The target is a heavy-metal-associated domain-containing protein from a Planctomycetota bacterium, and the sequence used here may be a single domain of it. The site takes in a helix, the loop that follows it and a neighbouring strand, along with a second patch further down the chain. The binder is a nanobody, with residues numbered sequentially along its chain rather than by an antibody scheme. All structures here are computed, and every effect on binding is a judgement from how the modelled interface scores, not a measurement.

Target sequence: MSTYRIRNLNAGTPDSQRQRLKEKLLQIPSIQKVAILAHRREVRLTVIGMEPNPKMVKAVCDELGFMLEKRVTKRL

Starting nanobody: QVQLVESGGGSVQAGGSLRLSCAASGQTSSIKTLGWFRQAPGKEREGVAALRVSDGITYYADSVKGRFTVSLDNAKNTVYLQMNSLKPEDTALYYCAALVLRPDSEDTLSAIVYWGQGTQVTVSA

Predicted structure:
């Protein structure tokens, strides 16, 4: 599981924008699951086979106006 | 549920070609990704090639770019892997996978992964 922080994601982010982010990220072929934790400013990705290219994750975020920050180190 | 049946595996000499097929059946309307994975003995399963069903965009592992091609026949719900310029390092059990969209929850969107049973590819020097 990979975790990314998004600077302008928060509890006030509209549900429609959260849904679009989830849908677009899930369209990246190696991603099995997308969870948005708006209160933590996090998106969490479950992947199969290999990690997605970070540029693909960033491109999705940029398209939707989300400011992707550095990938967070995996935690238990 | 989705059922996946691979075929086309076999033995070839290095430099040869093989074409793998994977037929999807069952509840196929929500498949987002059809892909090929492989596992060699003593190694972790790795992604080889994948295709996004909605628009046909493809993705390849660096180790196979330029040699392997994934394609989809939508009418047959069948994904193919054309493997050219095969190397002994390509020897593995090759699996077809389908990622199927599931109903949303408020915070989470996910896909269920269905796996085929695999088809063996053996490349001799």

In the starting model, the nanobody's CDR3 runs alongside the target's strand, where binder residues D107, L109 and A111 pair their backbones with target residues I36, V34 and Q32. CDR1 and CDR2 meet the end of the target's helix and the loop around P29, while framework residue F37 rests against the target's I48 and G49. Every swap is in the nanobody, and each variant is built on, and compared with, the best design so far.

L109A+A111R scores below the starting design. Both positions lie in CDR3. L109 packs against the target's K22, E23 and L26 while its backbone pairs with V34, and A111 hydrogen-bonds through its backbone to the target's Q32. The variant has no reliable modelled pose, so its contacts cannot be read. Alanine removes most of a hydrophobic side chain, and arginine adds bulk and positive charge near the target's K33. Either could be responsible.

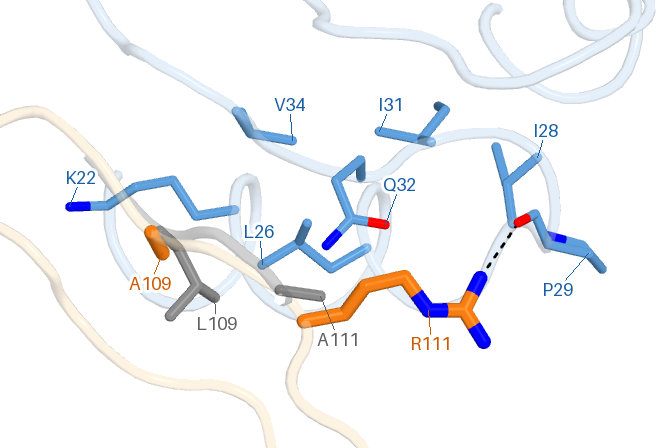
L109A+A111R, with old side chains in gray, new ones in orange and target residues, including K22, L26, Q32 and V34, in blue. The close-ups each come from a single predicted structure, whose polar contacts are dashed; the text goes by what most predictions agree on, which may be fewer bonds.

With K32D+S105D, the modelled interaction gets weaker. K32, in CDR1, hydrogen-bonds to the target's backbone at L26, I28 and I31 and packs on L26, whereas S105, in CDR3, only grazes the target's K22. The model cannot place this variant with confidence. Aspartate is short and cannot donate hydrogen bonds to backbone carbonyls as lysine does, which makes K32D a plausible cause, though the two swaps are not tested apart.

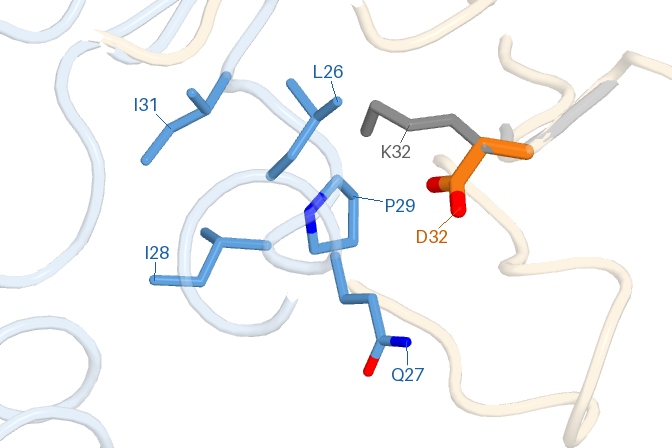
K32D, laid onto the earlier design's pose, with target residues L26, Q27, I28, P29 and I31.

T33V is predicted to be harmful. T33, in CDR1, lies against the target's P29, and with valine there no dependable pose emerges. The two side chains are nearly the same shape, with a methyl replacing a hydroxyl, so the hydroxyl may matter in a way that the packing contact does not reveal.

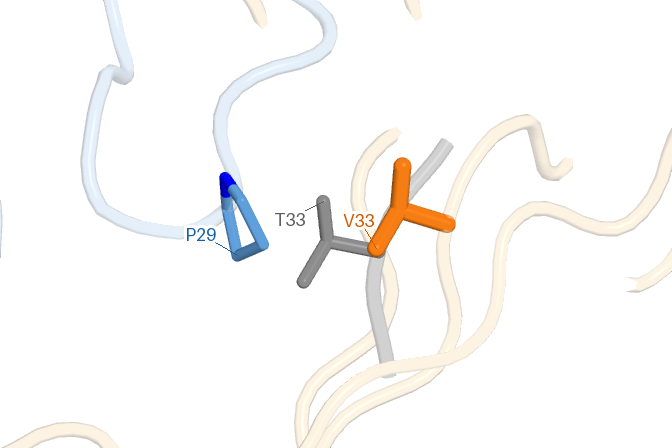
T33V beside the target's P29.

E106A is expected to enhance affinity, and it becomes the best design so far. The glutamate, in CDR3, sits close to the target's D15, placing like charges together. Alanine removes that charge while keeping the backbone hydrogen bond to the target's K22. Elsewhere, the binder's K32 and T33 gain hydrogen bonds to the backbone of the target's P29. Relief of repulsion is the likely explanation, and it costs little because the hydrogen bond at position 106 needs no side chain.

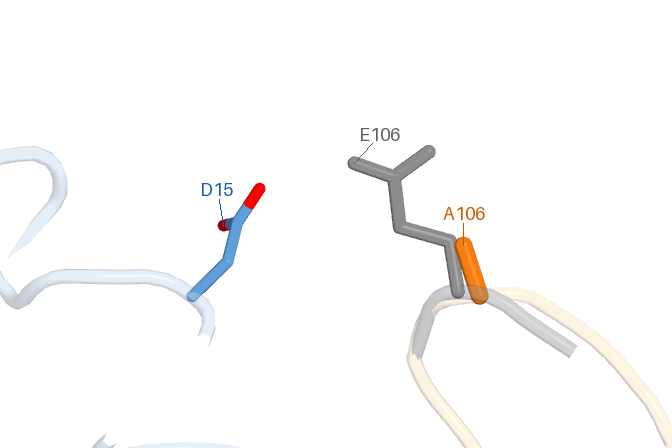
E106A and the target's D15.

Y59F is inferior to the E106A design by the score. In that design Y59, in CDR2, packs on the target's M50, while the phenylalanine lies against P29 and M56 instead. The binder's K32 and T33 lose their hydrogen bonds to the target's P29 backbone, and R52 loses its bond to the Q27 backbone. Removing one hydroxyl seems to alter how this side of the nanobody sits in the present pose.

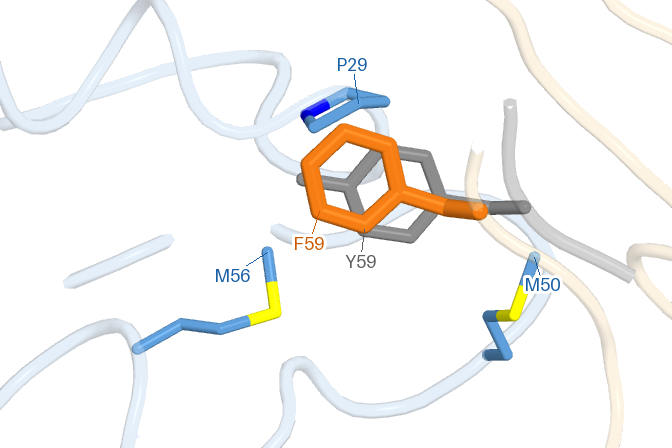
Y59F with target residues P29, M50 and M56.

D107L scores below the best design so far. D107 pairs with the target's I36 backbone to backbone, and the leucine variant yields no trustworthy pose. Since leucine could in principle make the same backbone bond, the contacts do not explain the drop.

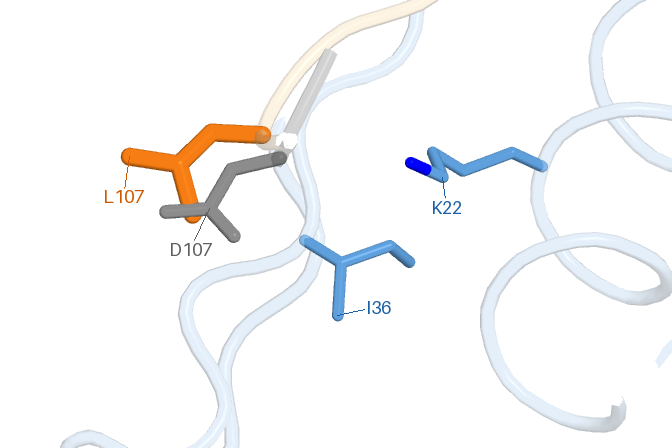
D107L with target residues K22 and I36.

L109Y+V113L makes the modelled interaction much weaker. L109 fits against the target's K22, E23 and L26, and V113, further along CDR3, packs on the target's Q32 and I48. Both replacements are larger, and the pose becomes uncertain. Crowding is a reasonable guess, but this pair cannot show at which position.

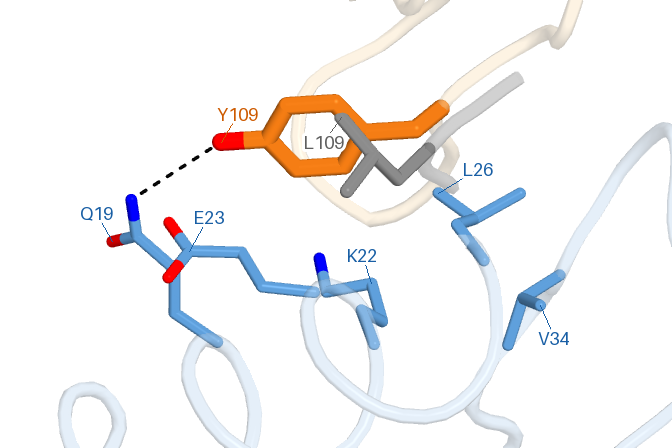
L109Y with target residues Q19, K22, E23, L26 and V34.

S110Q is expected to reduce affinity. Serine and glutamine both pack on the target's K33 from this CDR3 position, so the longer side chain finds no new partner. Meanwhile the binder's R52 stops packing on the target's Q27. That distant change offers only a partial explanation.

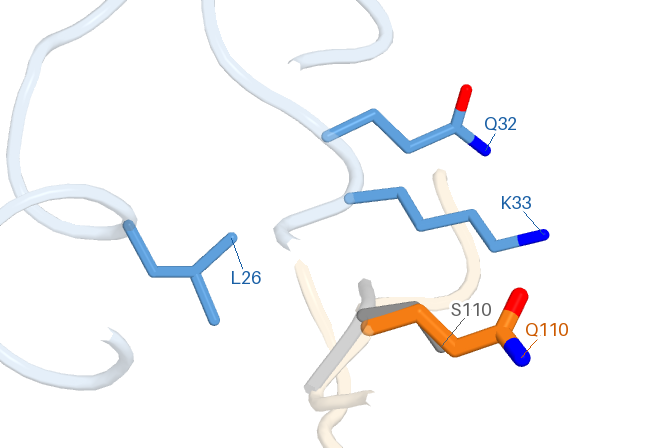
S110Q with target residues L26, Q32 and K33.

T108N is predicted to be very harmful. T108 packs on the target's K33 and sits between two CDR3 residues that pair with the target's strand. With asparagine, the model no longer settles on a pose. Threonine branches at its beta carbon and favors extended backbones, while asparagine is more at home in turns, so the swap may undermine the pairing as well as the packing.

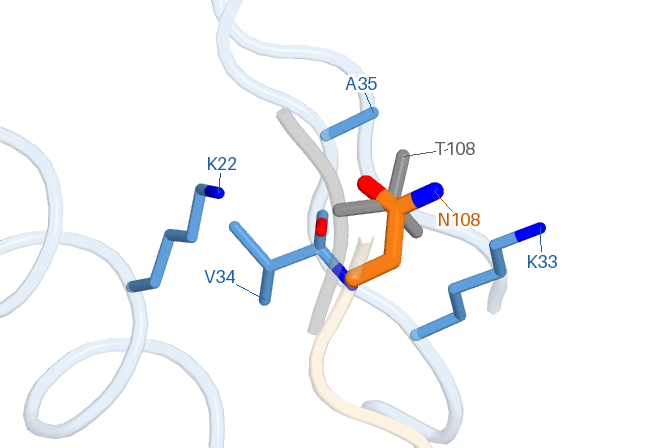
T108N with target residues K22, K33, V34 and A35.

L99F is inferior by the score. L99, at the base of CDR3, packs on the target's I48, but phenylalanine gives this up and merely brushes I31. The binder's E46 and A50 gain packing on the target's M50 and P29, respectively. However, the binder's K32 loses its hydrogen bonds to the target's backbone at I28, P29 and I31, and R52 comes near the like-charged target residue K24. The ring appears to displace polar contacts without being able to replace them.

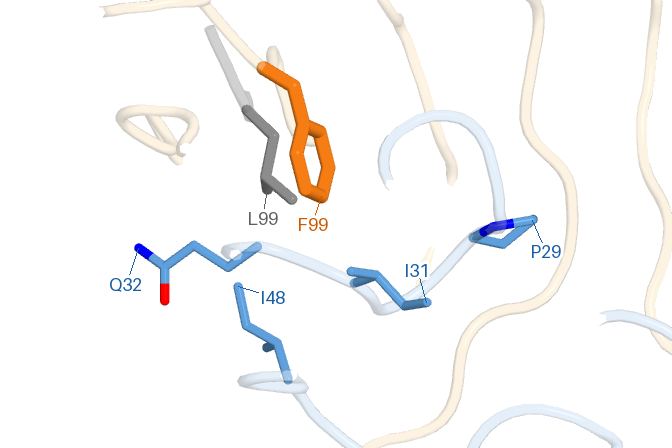
L99F with target residues P29, I31, Q32 and I48.

L109F scores far below the best design so far. Leucine's packing on the target's K22, E23 and L26 and its backbone pairing with V34 give way to an unresolved pose. This swap comes alone, so it shows that changing position 109 is enough to cause a large predicted loss. A flat, rigid ring probably fits here less well than branched leucine, although both are hydrophobic.

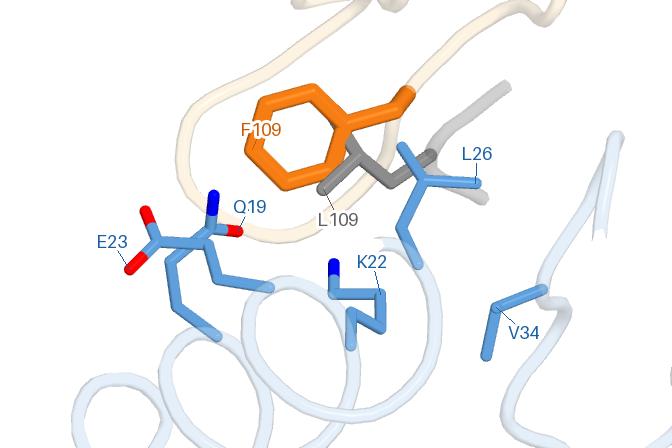
L109F, laid onto the earlier design's pose, with target residues Q19, K22, E23, L26 and V34.

With R52S+L99R, the modelled interaction gets stronger, and both swaps are carried forward. In CDR2, R52 hydrogen-bonds to the backbone of the target's Q27 and packs on that residue, and serine still manages both a hydrogen bond and packing there. At position 99, arginine trades leucine's packing on the target's I48 for hydrogen bonds to the backbone of L26, P29 and I31. The pose shifts, bringing the binder's F37 and A50 onto the target's P29 and E46 onto M50, while the binder's K32 lets go of L26 and I28.

Carbonyls at the end of a helix often lack partners and suit a positively charged donor. R99 seems to take over that job from K32, something the phenylalanine tried there could not do. Still, neither swap is tested alone, so the credit belongs to the pair.

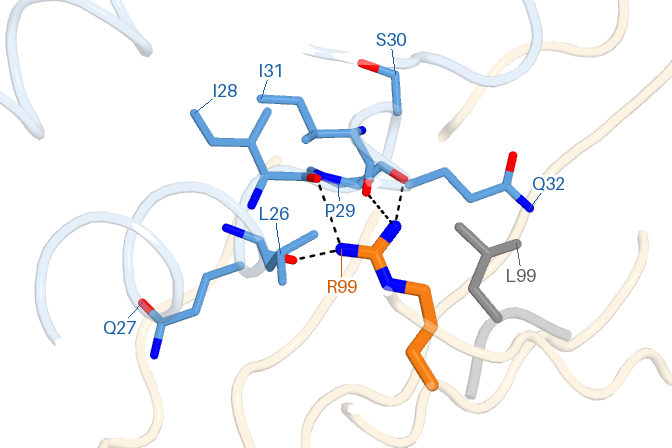
L99R with target residues L26, Q27, I28, P29, S30, I31 and Q32.

L109W is expected to reduce affinity relative to this new best design. Tryptophan keeps leucine's packing partners and the backbone pairing with the target's V34, and also reaches Q19. The binder's Y59 and L101 gain packing on the target's M56 and E23, respectively. But CDR2 loosens elsewhere: S52 no longer packs on the target's Q27, D55 loses its hydrogen bond to Q27, and Y59 leaves I28. A large ring can be accommodated in this pose, apparently at the expense of the fit further away.

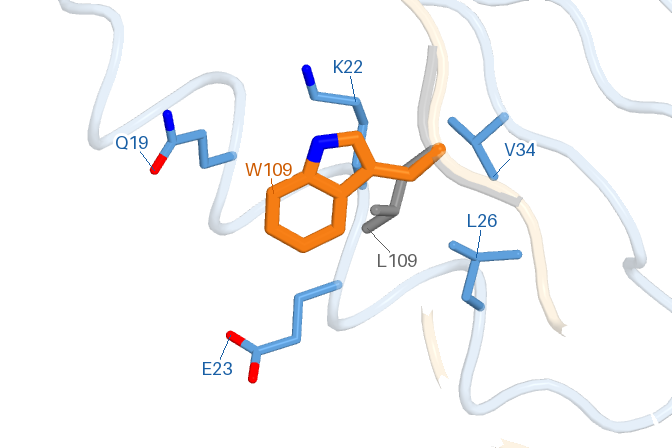
L109W with target residues Q19, K22, E23, L26 and V34.

D107Y is predicted to be harmless but no help, and it is not kept. Tyrosine preserves the backbone pairing with the target's I36 and the packing on L37 that aspartate now makes. The binder's D55 loses its hydrogen bond to the target's Q27, and T108 and A111 lose packing on K33 and Q32. Position 107 evidently need not be acidic in this pose. Leucine was tried in a different background, so its poorer result cannot be read as a general dislike of bulk.

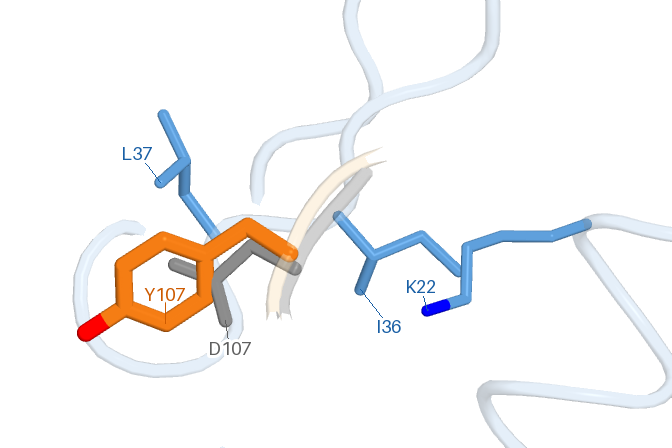
D107Y with target residues K22, I36 and L37.

K32F is far superior by the score and becomes the best design so far. Since the pose shifted, the binder's K32 has had no stable contact with the target. Phenylalanine packs on the target's E23, L26 and Q27, and framework residue R45 gains a backbone pairing with the target's M50. The binder's R99 loses its hydrogen bond to the target's P29, and D107 and A111 lose packing on L37 and Q32. The gain probably comes from covering the helix with a ring, since even glutamate and glutamine offer nonpolar carbons to pack against. It may also depend on R99 having assumed the lysine's former role.

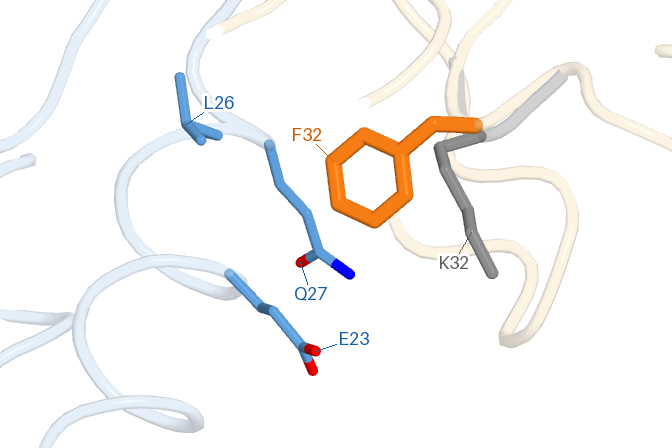
K32F with target residues E23, L26 and Q27.

Y59F, tried again in this background, scores about level with the best design so far and is not kept. Tyrosine now packs on the target's Q27, I28 and P29. Phenylalanine does the same and adds V60, while the binder's R99 gains a hydrogen bond to the target's I28 backbone. The ring seems to do the work here, whereas the same swap was predicted to be harmful before the pose shifted. A verdict on a swap holds for the setting in which it was tested.

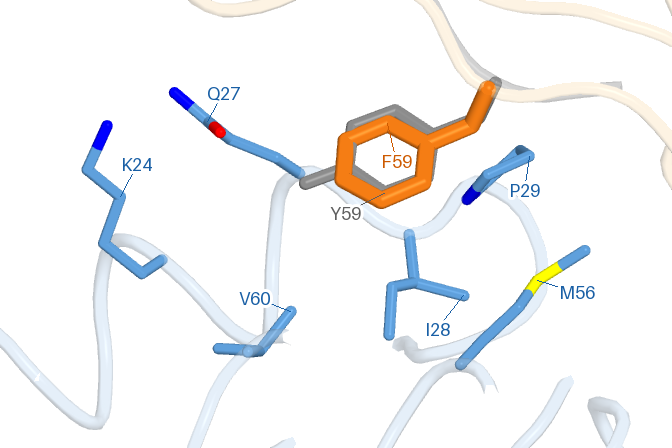
Y59F with target residues K24, Q27, I28, P29, M56 and V60.

The best design overall carries K32F+R52S+L99R+E106A. It scores far above the starting nanobody, and its interface is modelled with confidence.

Final nanobody: QVQLVESGGGSVQAGGSLRLSCAASGQTSSIFTLGWFRQAPGKEREGVAALSVSDGITYYADSVKGRFTVSLDNAKNTVYLQMNSLKPEDTALYYCAARVLRPDSADTLSAIVYWGQGTQVTVSA

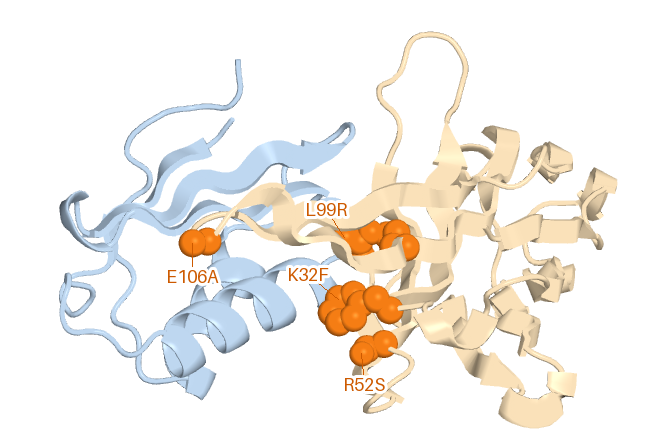
The whole final complex, with the target in pale blue, the binder in pale orange and side chains that differ from the start as orange spheres.

Against this target, the predictions favor a CDR3 that pairs with the strand at I36, V34 and Q32, using binder positions 107, 109 and 111. They prefer leucine at 109 against the target's helix, threonine at 108 and serine at 110 against K33, and a small, uncharged residue at 106. On the helix, they favor an aromatic ring at binder position 32 over E23, L26 and Q27, together with arginine at 99 bonding to the backbone of L26 and I31, introduced alongside serine at 52 facing Q27. The binder's ring at 59, with F37 and A50, packs around the target's P29. Salt bridges from the binder's D55 and D104 to the target's K24 and K33, and framework contacts with G49, M50 and N53, complete the modelled interface, though no swap tests them.

The predictions argue against negative charge near the target's D15, aromatic rings at binder position 109, asparagine at 108 and glutamine at 110. In the earlier pose they also disfavor valine at 33, phenylalanine at 99 and leucine at 107. Extra bulk is favored where it gives an idle position a surface to pack on, and seldom where a side chain already fits.